Designing a minibinder for a DUF2849 domain-containing protein

The target is a DUF2849 domain-containing protein from Sandaracinus amylolyticus.

Target sequence: MADKIERTLFVITGNRLADGRVVYLRGDQTWGSDFDAADQLDDAARRDELVAWAQREHKLVVTGIYAFDVGVTTSGARVLSARERLRAAGEVSVRRRLRVGVEA

Starting binder: SKTVSIKAVREGNEIFFLIRRGGRQFEYTVKPEKPVTSSQLAREVEELIRKIFPGARAEFESEDEVDVFVELQ

Folding the sequences together gives this model.
Amino acid sequence: MADKIERTLFVITGNRLADGRVVYLRGDQTWGSDFDAADQLDDAARRDELVAWAQREHKLVVTGIYAFDVGVTTSGARVLSARERLRAAGEVSVRRRLRVGVEA
Amino acid sequence: SKTVSIKAVREGNEIFFLIRRGGRQFEYTVKPEKPVTSSQLAREVEELIRKIFPGARAEFESEDEVDVFVELQ
């Protein structure tokens, strides 16, 4: 049984001008690369206001600013688009999270 | 040798490319005239990239995701 989408949230994203890396707008109106730290908006009018604001105020630091939908399920927020999942995943960390293991 | 890191994912009738080269990241979207199935994805991506990098090889990462390996001269 596929996860049920109970509601939709919006996340604002772009690419950092300096290196092209994917970034997400946070609740304190700064940008970071960690999708899990992204501000999740539930109002489309607020989404549109923040996108327009960011495009005006941050155009010299972040390019290609837009919002995309994330689905909320009983297990948490889920990126619905394969494109946005690839953007969010980034490179696999070489810090050995899989090799070190967290379980003793 | 120099390398270019290319990943591609199929989403509907589009192929999205995420490319890393020299510490920079680039994104492109291609909409083929004919839909590309999951089984065709690696070959189609390889053909597209080989127009720029003749030695490129594409390998499936998963059903709809492909990694492309290239060597730059």

Every structure and outcome described here comes from computation, and none from a measurement of binding.

1. Against the starting design, isoleucine in place of Leu18 with tyrosine in place of Glu27 is predicted to leave a far poorer binder. At the start, the binder's Leu18 rests on Leu86 in a target helix, while Glu27, on the binder's third strand, hydrogen-bonds to target Asn15 and forms a salt bridge with target Arg87. The candidate has no reliable placement on the target. Tyrosine cannot supply that negative charge, a plausible cause, though the isoleucine may contribute.

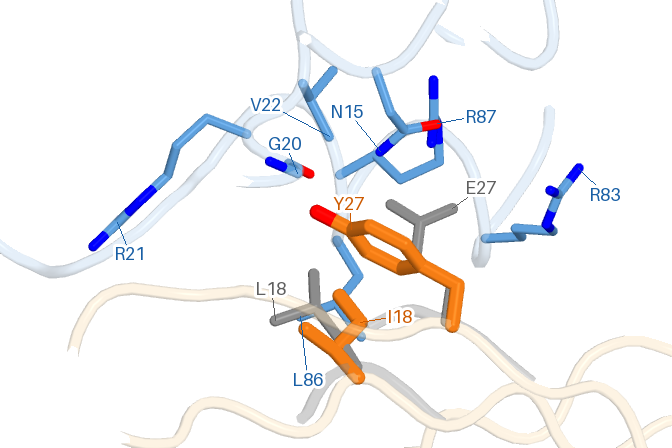
Tyr27 and Ile18 on the earlier pose near target Asn15, Leu86 and Arg87, with old side chains gray, new ones orange and target residues blue. These views use one predicted model apiece and draw its polar contacts as dashes; the discussion ignores those that don't recur across predictions.

2. Introduced into the starting design, methionine in place of Phe60 and isoleucine in place of Asp67 produce a gain in predicted binding. Neither position, on the fourth and fifth strands, holds a lasting contact with the target before or after. The binder shifts and its Gln25 now lies against target Arg21. The effect is presumably indirect, perhaps because isoleucine suits a strand better than aspartate does. Both replacements are kept.

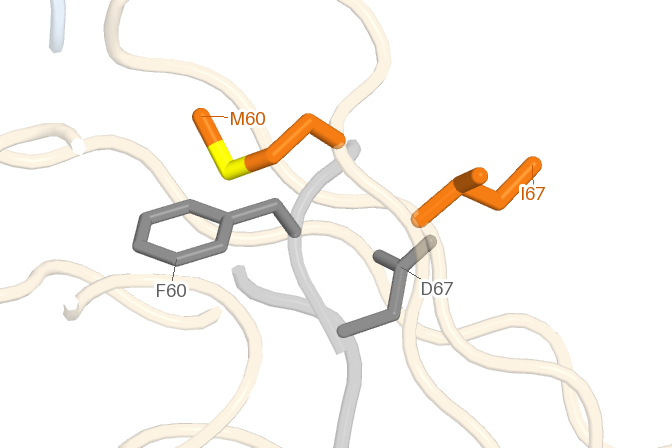
Binder Ile67 and Met60, with no target residue close enough to draw.

3. With aspartate in place of Glu14, isoleucine in place of Arg24 and leucine in place of Glu27, modelled recognition of the target is far poorer than in the best design so far. No convincing complex emerges. Binder Glu14 has no regular partner, but Arg24 hydrogen-bonds to the backbone of target Ala18, and Glu27 engages target Asn15 and Arg87. Aliphatic side chains cannot make these polar interactions, which probably explains the loss.

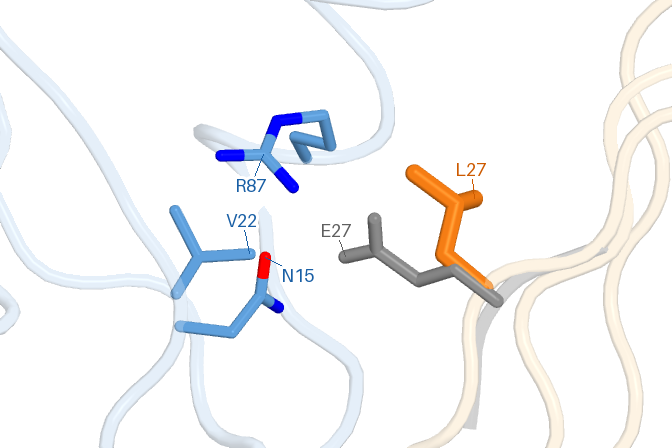
Binder Leu27 on the earlier pose, beside target Asn15, Val22 and Arg87.

4. Leucine in place of each of Val4, Phe16 and Arg20 appears to compromise predicted binding severely. Binder Val4 is not a steady contact, and Arg20 sits near the like charge of target Arg21, so removing it might seem helpful. But Phe16, on the second strand, lies across target Arg83, Leu86 and Arg87, and leucine offers less surface than that ring. This makes it the likeliest reason the candidate cannot be placed with confidence.

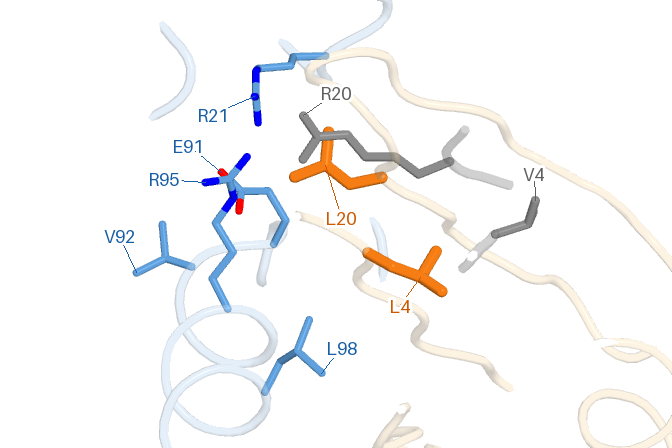
Binder Leu20 and Leu4 with target Arg21, Glu91, Val92 and Leu98.

5. If the binder acquires threonine in place of Glu59, proline in place of Glu65 and tyrosine in place of Phe69, the complex is expected to be more stable. None of the old residues holds a steady contact. Now the binder shifts, its loop residue Pro65 meets target Leu86, Tyr69 on the fifth strand rests on target Val94, and Thr59 grazes target Leu98 and Arg99. Binder Glu11 also settles against target Ser81. Added nonpolar contact is a reasonable explanation, although no single replacement can take the credit. All three are carried forward.

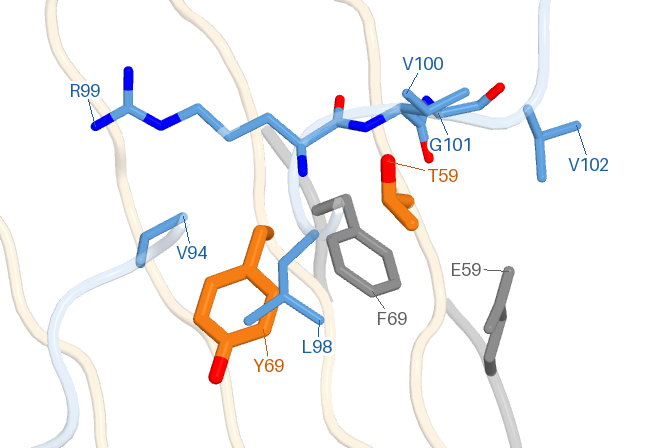
Tyr69 and Thr59 near target Val94, Leu98 and Arg99, with the old binder overlaid on the new pose.

6. Against the best design so far, tyrosine in place of both Lys7 and Val9, with leucine in place of Glu11, is predicted to leave a much weaker binder. On the first strand, Lys7 touches target Leu86, and Val9 fits against target Ala82 and Leu86. Glu11 hydrogen-bonds to target Ser81 and the backbone of Ala82 and Arg83, as a carboxylate can at the start of a helix. Leucine cannot do this, and the rings may crowd the helix. No dependable pose remains.

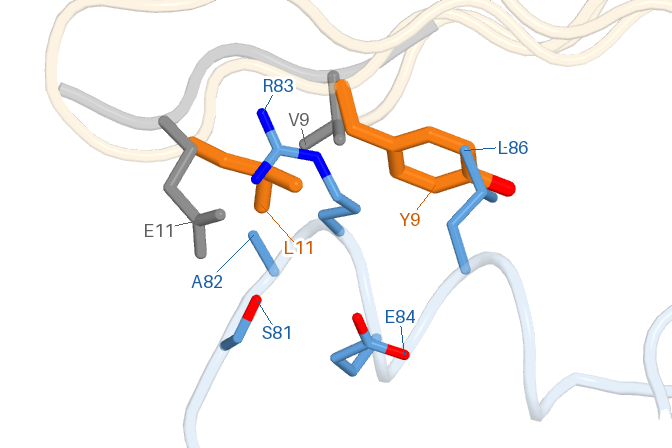
Binder Leu11 and Tyr9 on the earlier pose, beside target Ser81, Ala82, Arg83 and Leu86.

7. Introduced together, alanine in place of Leu18, leucine in place of Gln25 and lysine in place of Arg57 produce a large loss in computed binding. In the best design so far, binder Leu18 leans on target Arg87, while Gln25 pairs backbone to backbone with target Asp19, hydrogen-bonds to the backbone of Gly20 and lies against Gly20 and Arg21. Binder Arg57 has no steady partner. The candidate's position is unresolved, so the cause is uncertain, but alanine may leave a gap in the binder's sheet.

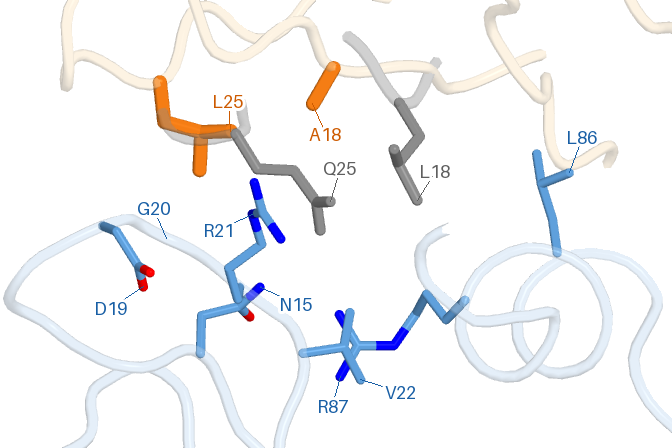
Binder Leu25 and Ala18 on the earlier pose, near target Asp19, Gly20, Arg21 and Arg87.

8. In the candidate with alanine in place of Glu11, tyrosine in place of Phe16 and proline in place of Glu27, predicted recognition is far poorer. No trustworthy arrangement is found. The binder loses both the carboxylate at target Ser81 and the one at target Arg87, and proline tends to disrupt a strand. Any effect of the added hydroxyl at position 16 is hidden among these changes.

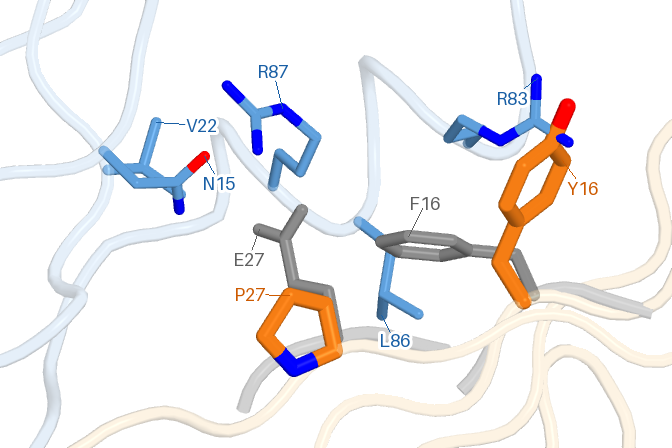
Binder Pro27 and Tyr16 on the earlier pose, beside target Asn15, Arg83, Leu86 and Arg87.

9. Threonine in place of Gln25 with leucine in place of Glu46 appears about neutral for predicted binding, and is not kept. Binder Thr25 retains the backbone pairing with target Asp19 and still touches Gly20, but gives up the hydrogen bond to Gly20 and the contact with Arg21. Binder Leu18 also leaves target Arg87, while position 46, in the binder's helix, stays out of the interface. The lost contacts seem fairly dispensable.

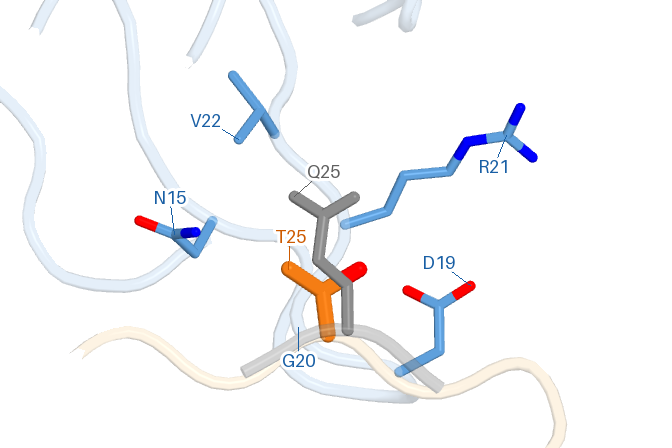
Binder Thr25 beside target Asp19, Gly20 and Arg21.

10. Should the binder acquire glutamine in place of Glu27 and asparagine in place of Thr59, the modelled complex will be less stable. Binder Gln27 hydrogen-bonds to target Asn15 and Arg87, but the salt bridge is gone. Asn59 loses the light touch on target Leu98 and Arg99, and the binder's Glu11 and Leu18 no longer lie against target Ser81 and Arg87, respectively. Since glutamine keeps nearly the shape of glutamate, this suggests that the charge matters, although position 59 may share the blame.

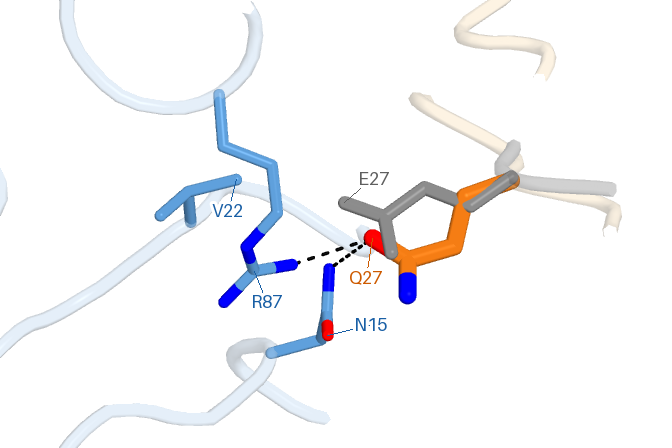
Binder Gln27 with target Asn15, Val22 and Arg87.

11. Arginine in place of Glu11, methionine in place of Arg24 and isoleucine in place of Pro65 are predicted to leave a far poorer binder. The candidate finds no credible position. Arginine brings a positive charge to the start of the target helix at Ala82 and Arg83, where a negative one is generally preferred. The binder's hydrogen bond to target Ala18 and its proline contact with target Leu86 are also at stake.

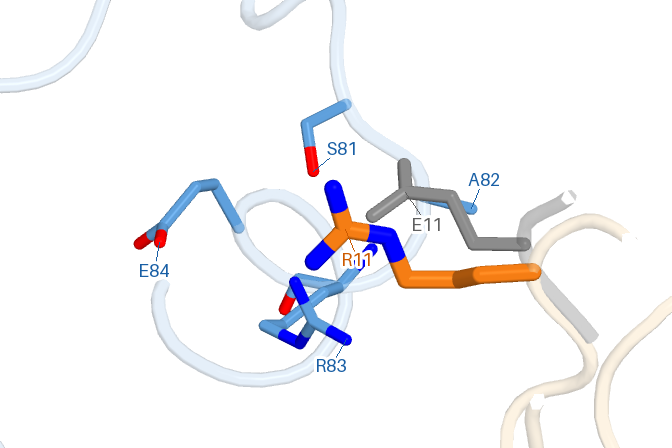
Binder Arg11 on the earlier pose, near target Ser81, Ala82, Arg83 and Glu84.

12. Introduced into the best design so far, tryptophan in place of Val9, histidine in place of Gln25 and lysine in place of Arg57 produce a steep drop in predicted binding. The complex has no well-defined pose. Tryptophan is probably too bulky for the space that binder Val9 occupies against target Ala82 and Leu86, though histidine beside the target's Asp19 loop cannot be cleared.

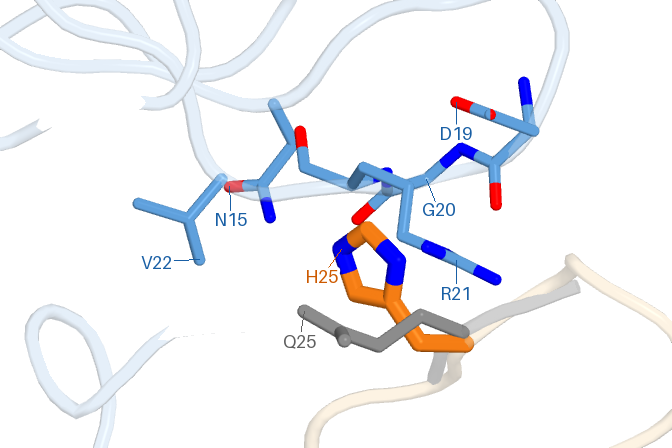
Binder His25 on the earlier pose, beside target Asp19, Gly20 and Arg21.

13. With serine in place of Lys2, alanine in place of Lys7 and valine in place of Gln25, computed recognition is poorer than in the best design so far. Binder position 2 stays clear of the target, and Ala7 still touches target Leu86. Val25 keeps its contacts with the target loop except the hydrogen bond to Gly20, and the binder shifts so that Tyr69 reaches target Val92. The threonine candidate lost that same bond without evident cost, so the contacts do not readily explain this decline.

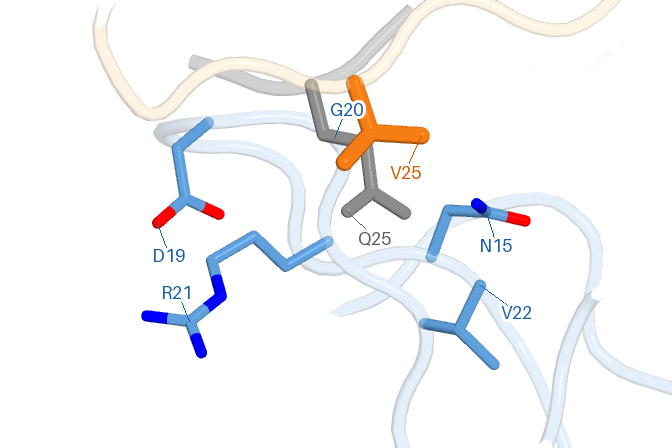
Binder Val25 next to target Asp19, Gly20 and Arg21.

14. Lysine in place of Glu14, tryptophan in place of Phe16 and aspartate in place of Arg20 appear to compromise predicted binding badly. Binder Lys14 stays off the target, Trp16 covers the same residues as phenylalanine, and Asp20 turns a repulsion into a salt bridge with target Arg21. But the binder moves. Its Glu11 gains contact with target Arg83, Gln25 with Val22 and Ile67 with Val92, while Val9 leaves target Ala82 and Glu11 loses both its fit against Ser81 and its hydrogen bond to Ala82. The larger ring may be prying the first strand from the helix.

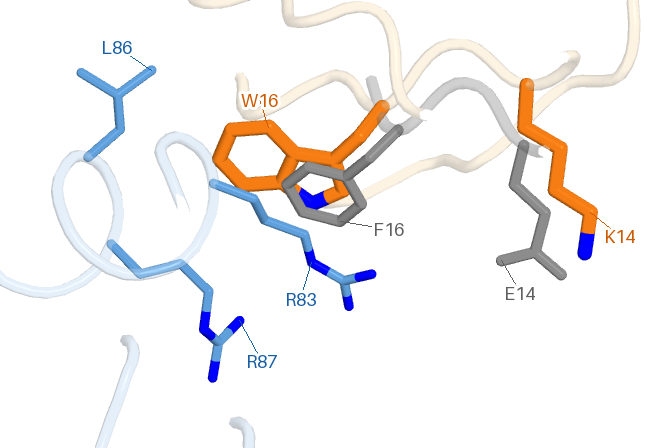
Binder Trp16 and Lys14 with target Arg83, Leu86 and Arg87.

15. Assuming the binder acquires alanine in place of Gly23 and lysine in place of Arg57, the complex is predicted to be about as stable as before. Binder Gly23, in a loop, only brushes target Asp19, and alanine adds an equally faint touch on target Arg21. Lys57 has no lasting contact, and its tolerance here suggests it did not drive the losses in candidates 7 and 12. Neither replacement is kept.

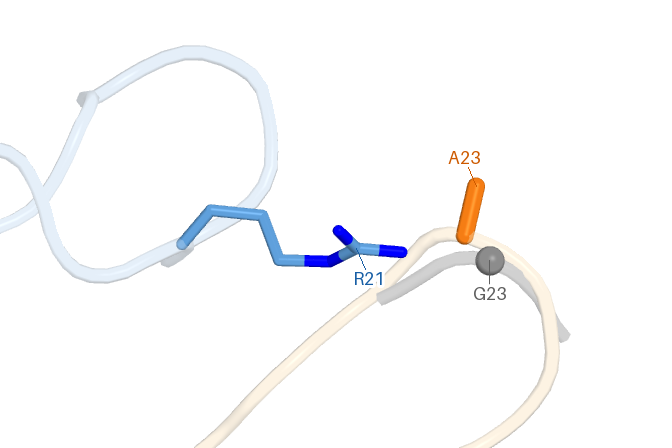
Binder Ala23 near target Arg21.

16. Valine in place of Ala58 with arginine in place of Glu71 is predicted to leave an essentially unchanged binder. Position 58 on the fourth strand has no steady contact either way. Binder Glu71 only skims target Arg99, and arginine loses that touch, apparently too marginal to matter. The best design so far stands.

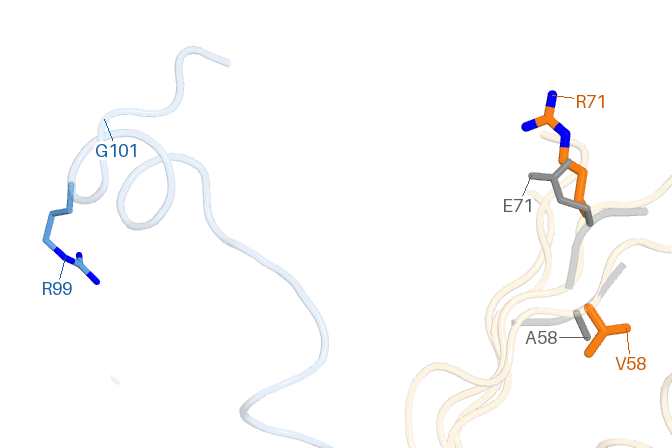
Binder Arg71 and Val58 with target Arg99 and Gly101.

17. Introduced together, leucine in place of Arg10 and leucine in place of Phe16 produce a large loss in modelled binding. The candidate cannot be positioned reliably. Binder Arg10 hardly reaches target Ala82, whereas Phe16 spans target Arg83, Leu86 and Arg87. With candidate 4, this points toward a need for the flat ring, although neither tests it alone.

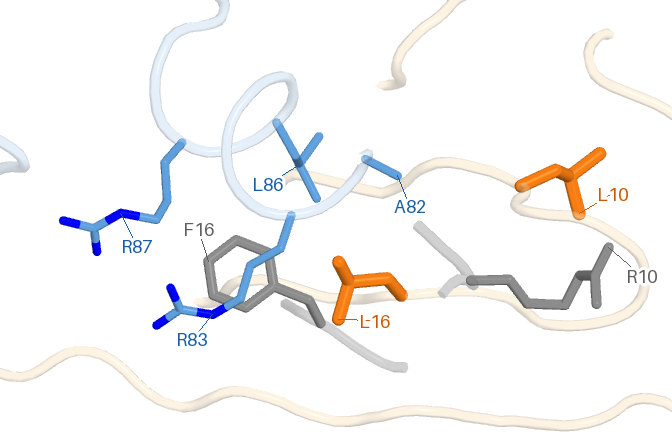
Binder Leu16 and Leu10 on the earlier pose, near target Ala82, Arg83, Leu86 and Arg87.

18. In the candidate with threonine in place of Glu27 and arginine in place of Ala42, predicted recognition is far poorer. Again no secure pose is found. Threonine is uncharged and probably too short to bridge target Asn15 and Arg87. Binder Ala42 has no steady target contact, but arginine there could disturb the binder's own helix.

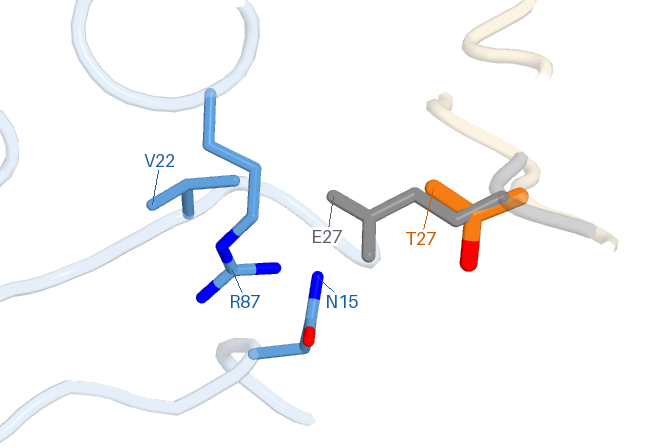
Binder Thr27 on the earlier pose, beside target Asn15, Val22 and Arg87.

19. Isoleucine in place of Val9, glutamine in place of Arg20 and alanine in place of Thr59 appear to weaken predicted binding. Binder Ile9 keeps the contacts with target Ala82 and Leu86. Gln20 removes the like charge near target Arg21 and adds a hydrogen bond to target Glu91, while Ala59 loses the faint contact with target Leu98 and Arg99. These modest changes offer no clear explanation.

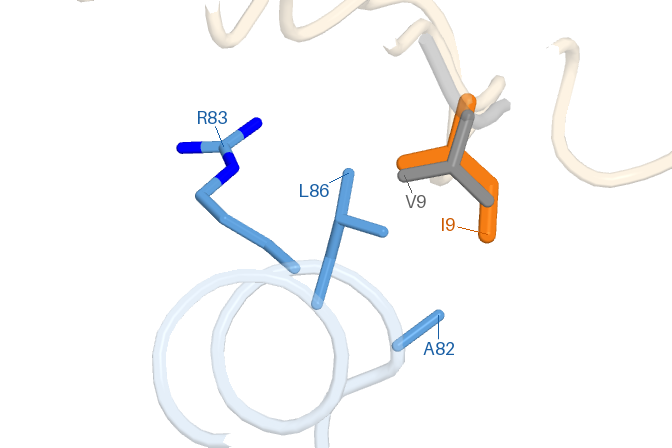
Binder Ile9 against target Ala82, Arg83 and Leu86.

The best design overall is candidate 5, which carries Thr59, Met60, Pro65, Ile67 and Tyr69. It is predicted to bind far better than the starting design, with a confidently modelled interface.

Final binder: SKTVSIKAVREGNEIFFLIRRGGRQFEYTVKPEKPVTSSQLAREVEELIRKIFPGARATMESEDPVIVYVELQ

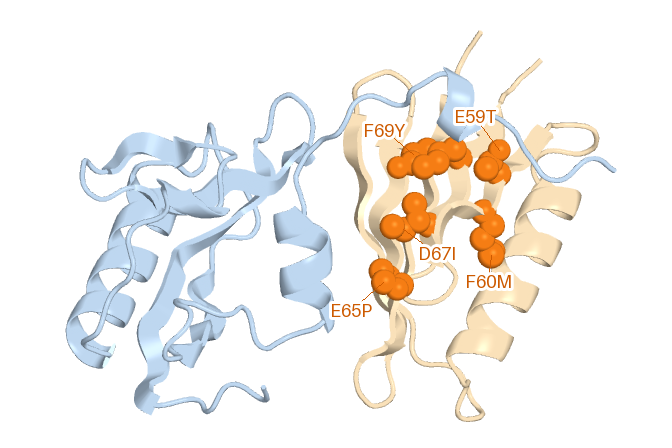
The final complex, with the target pale blue, the binder pale orange and side chains that differ from the start as orange spheres.

For this target, the predictions favor a binder sheet laid against the helix running from Ala82 to Arg87, with a glutamate on either side. Binder Glu11 engages target Ser81 and the start of that helix, and Glu27 joins target Asn15 and Arg87. Between them, the preference is for phenylalanine at binder position 16 and a compact valine at 9, with Lys7 and Leu18 alongside. Along the target's loop, binder Arg24 bonds to the backbone of Ala18 and position 25 pairs its backbone with Asp19, with glutamine or threonine both acceptable. The gains come from the binder's last two strands and the loop between them, where Pro65 and Tyr69 add contact with target Leu86 and Val94.

The predictions argue against removing either glutamate's charge, putting large rings at binder position 9, or exchanging Phe16. Relieving the like charge at binder Arg20 never yields a better candidate. Because every candidate carries several replacements, these preferences remain inferences about the individual positions.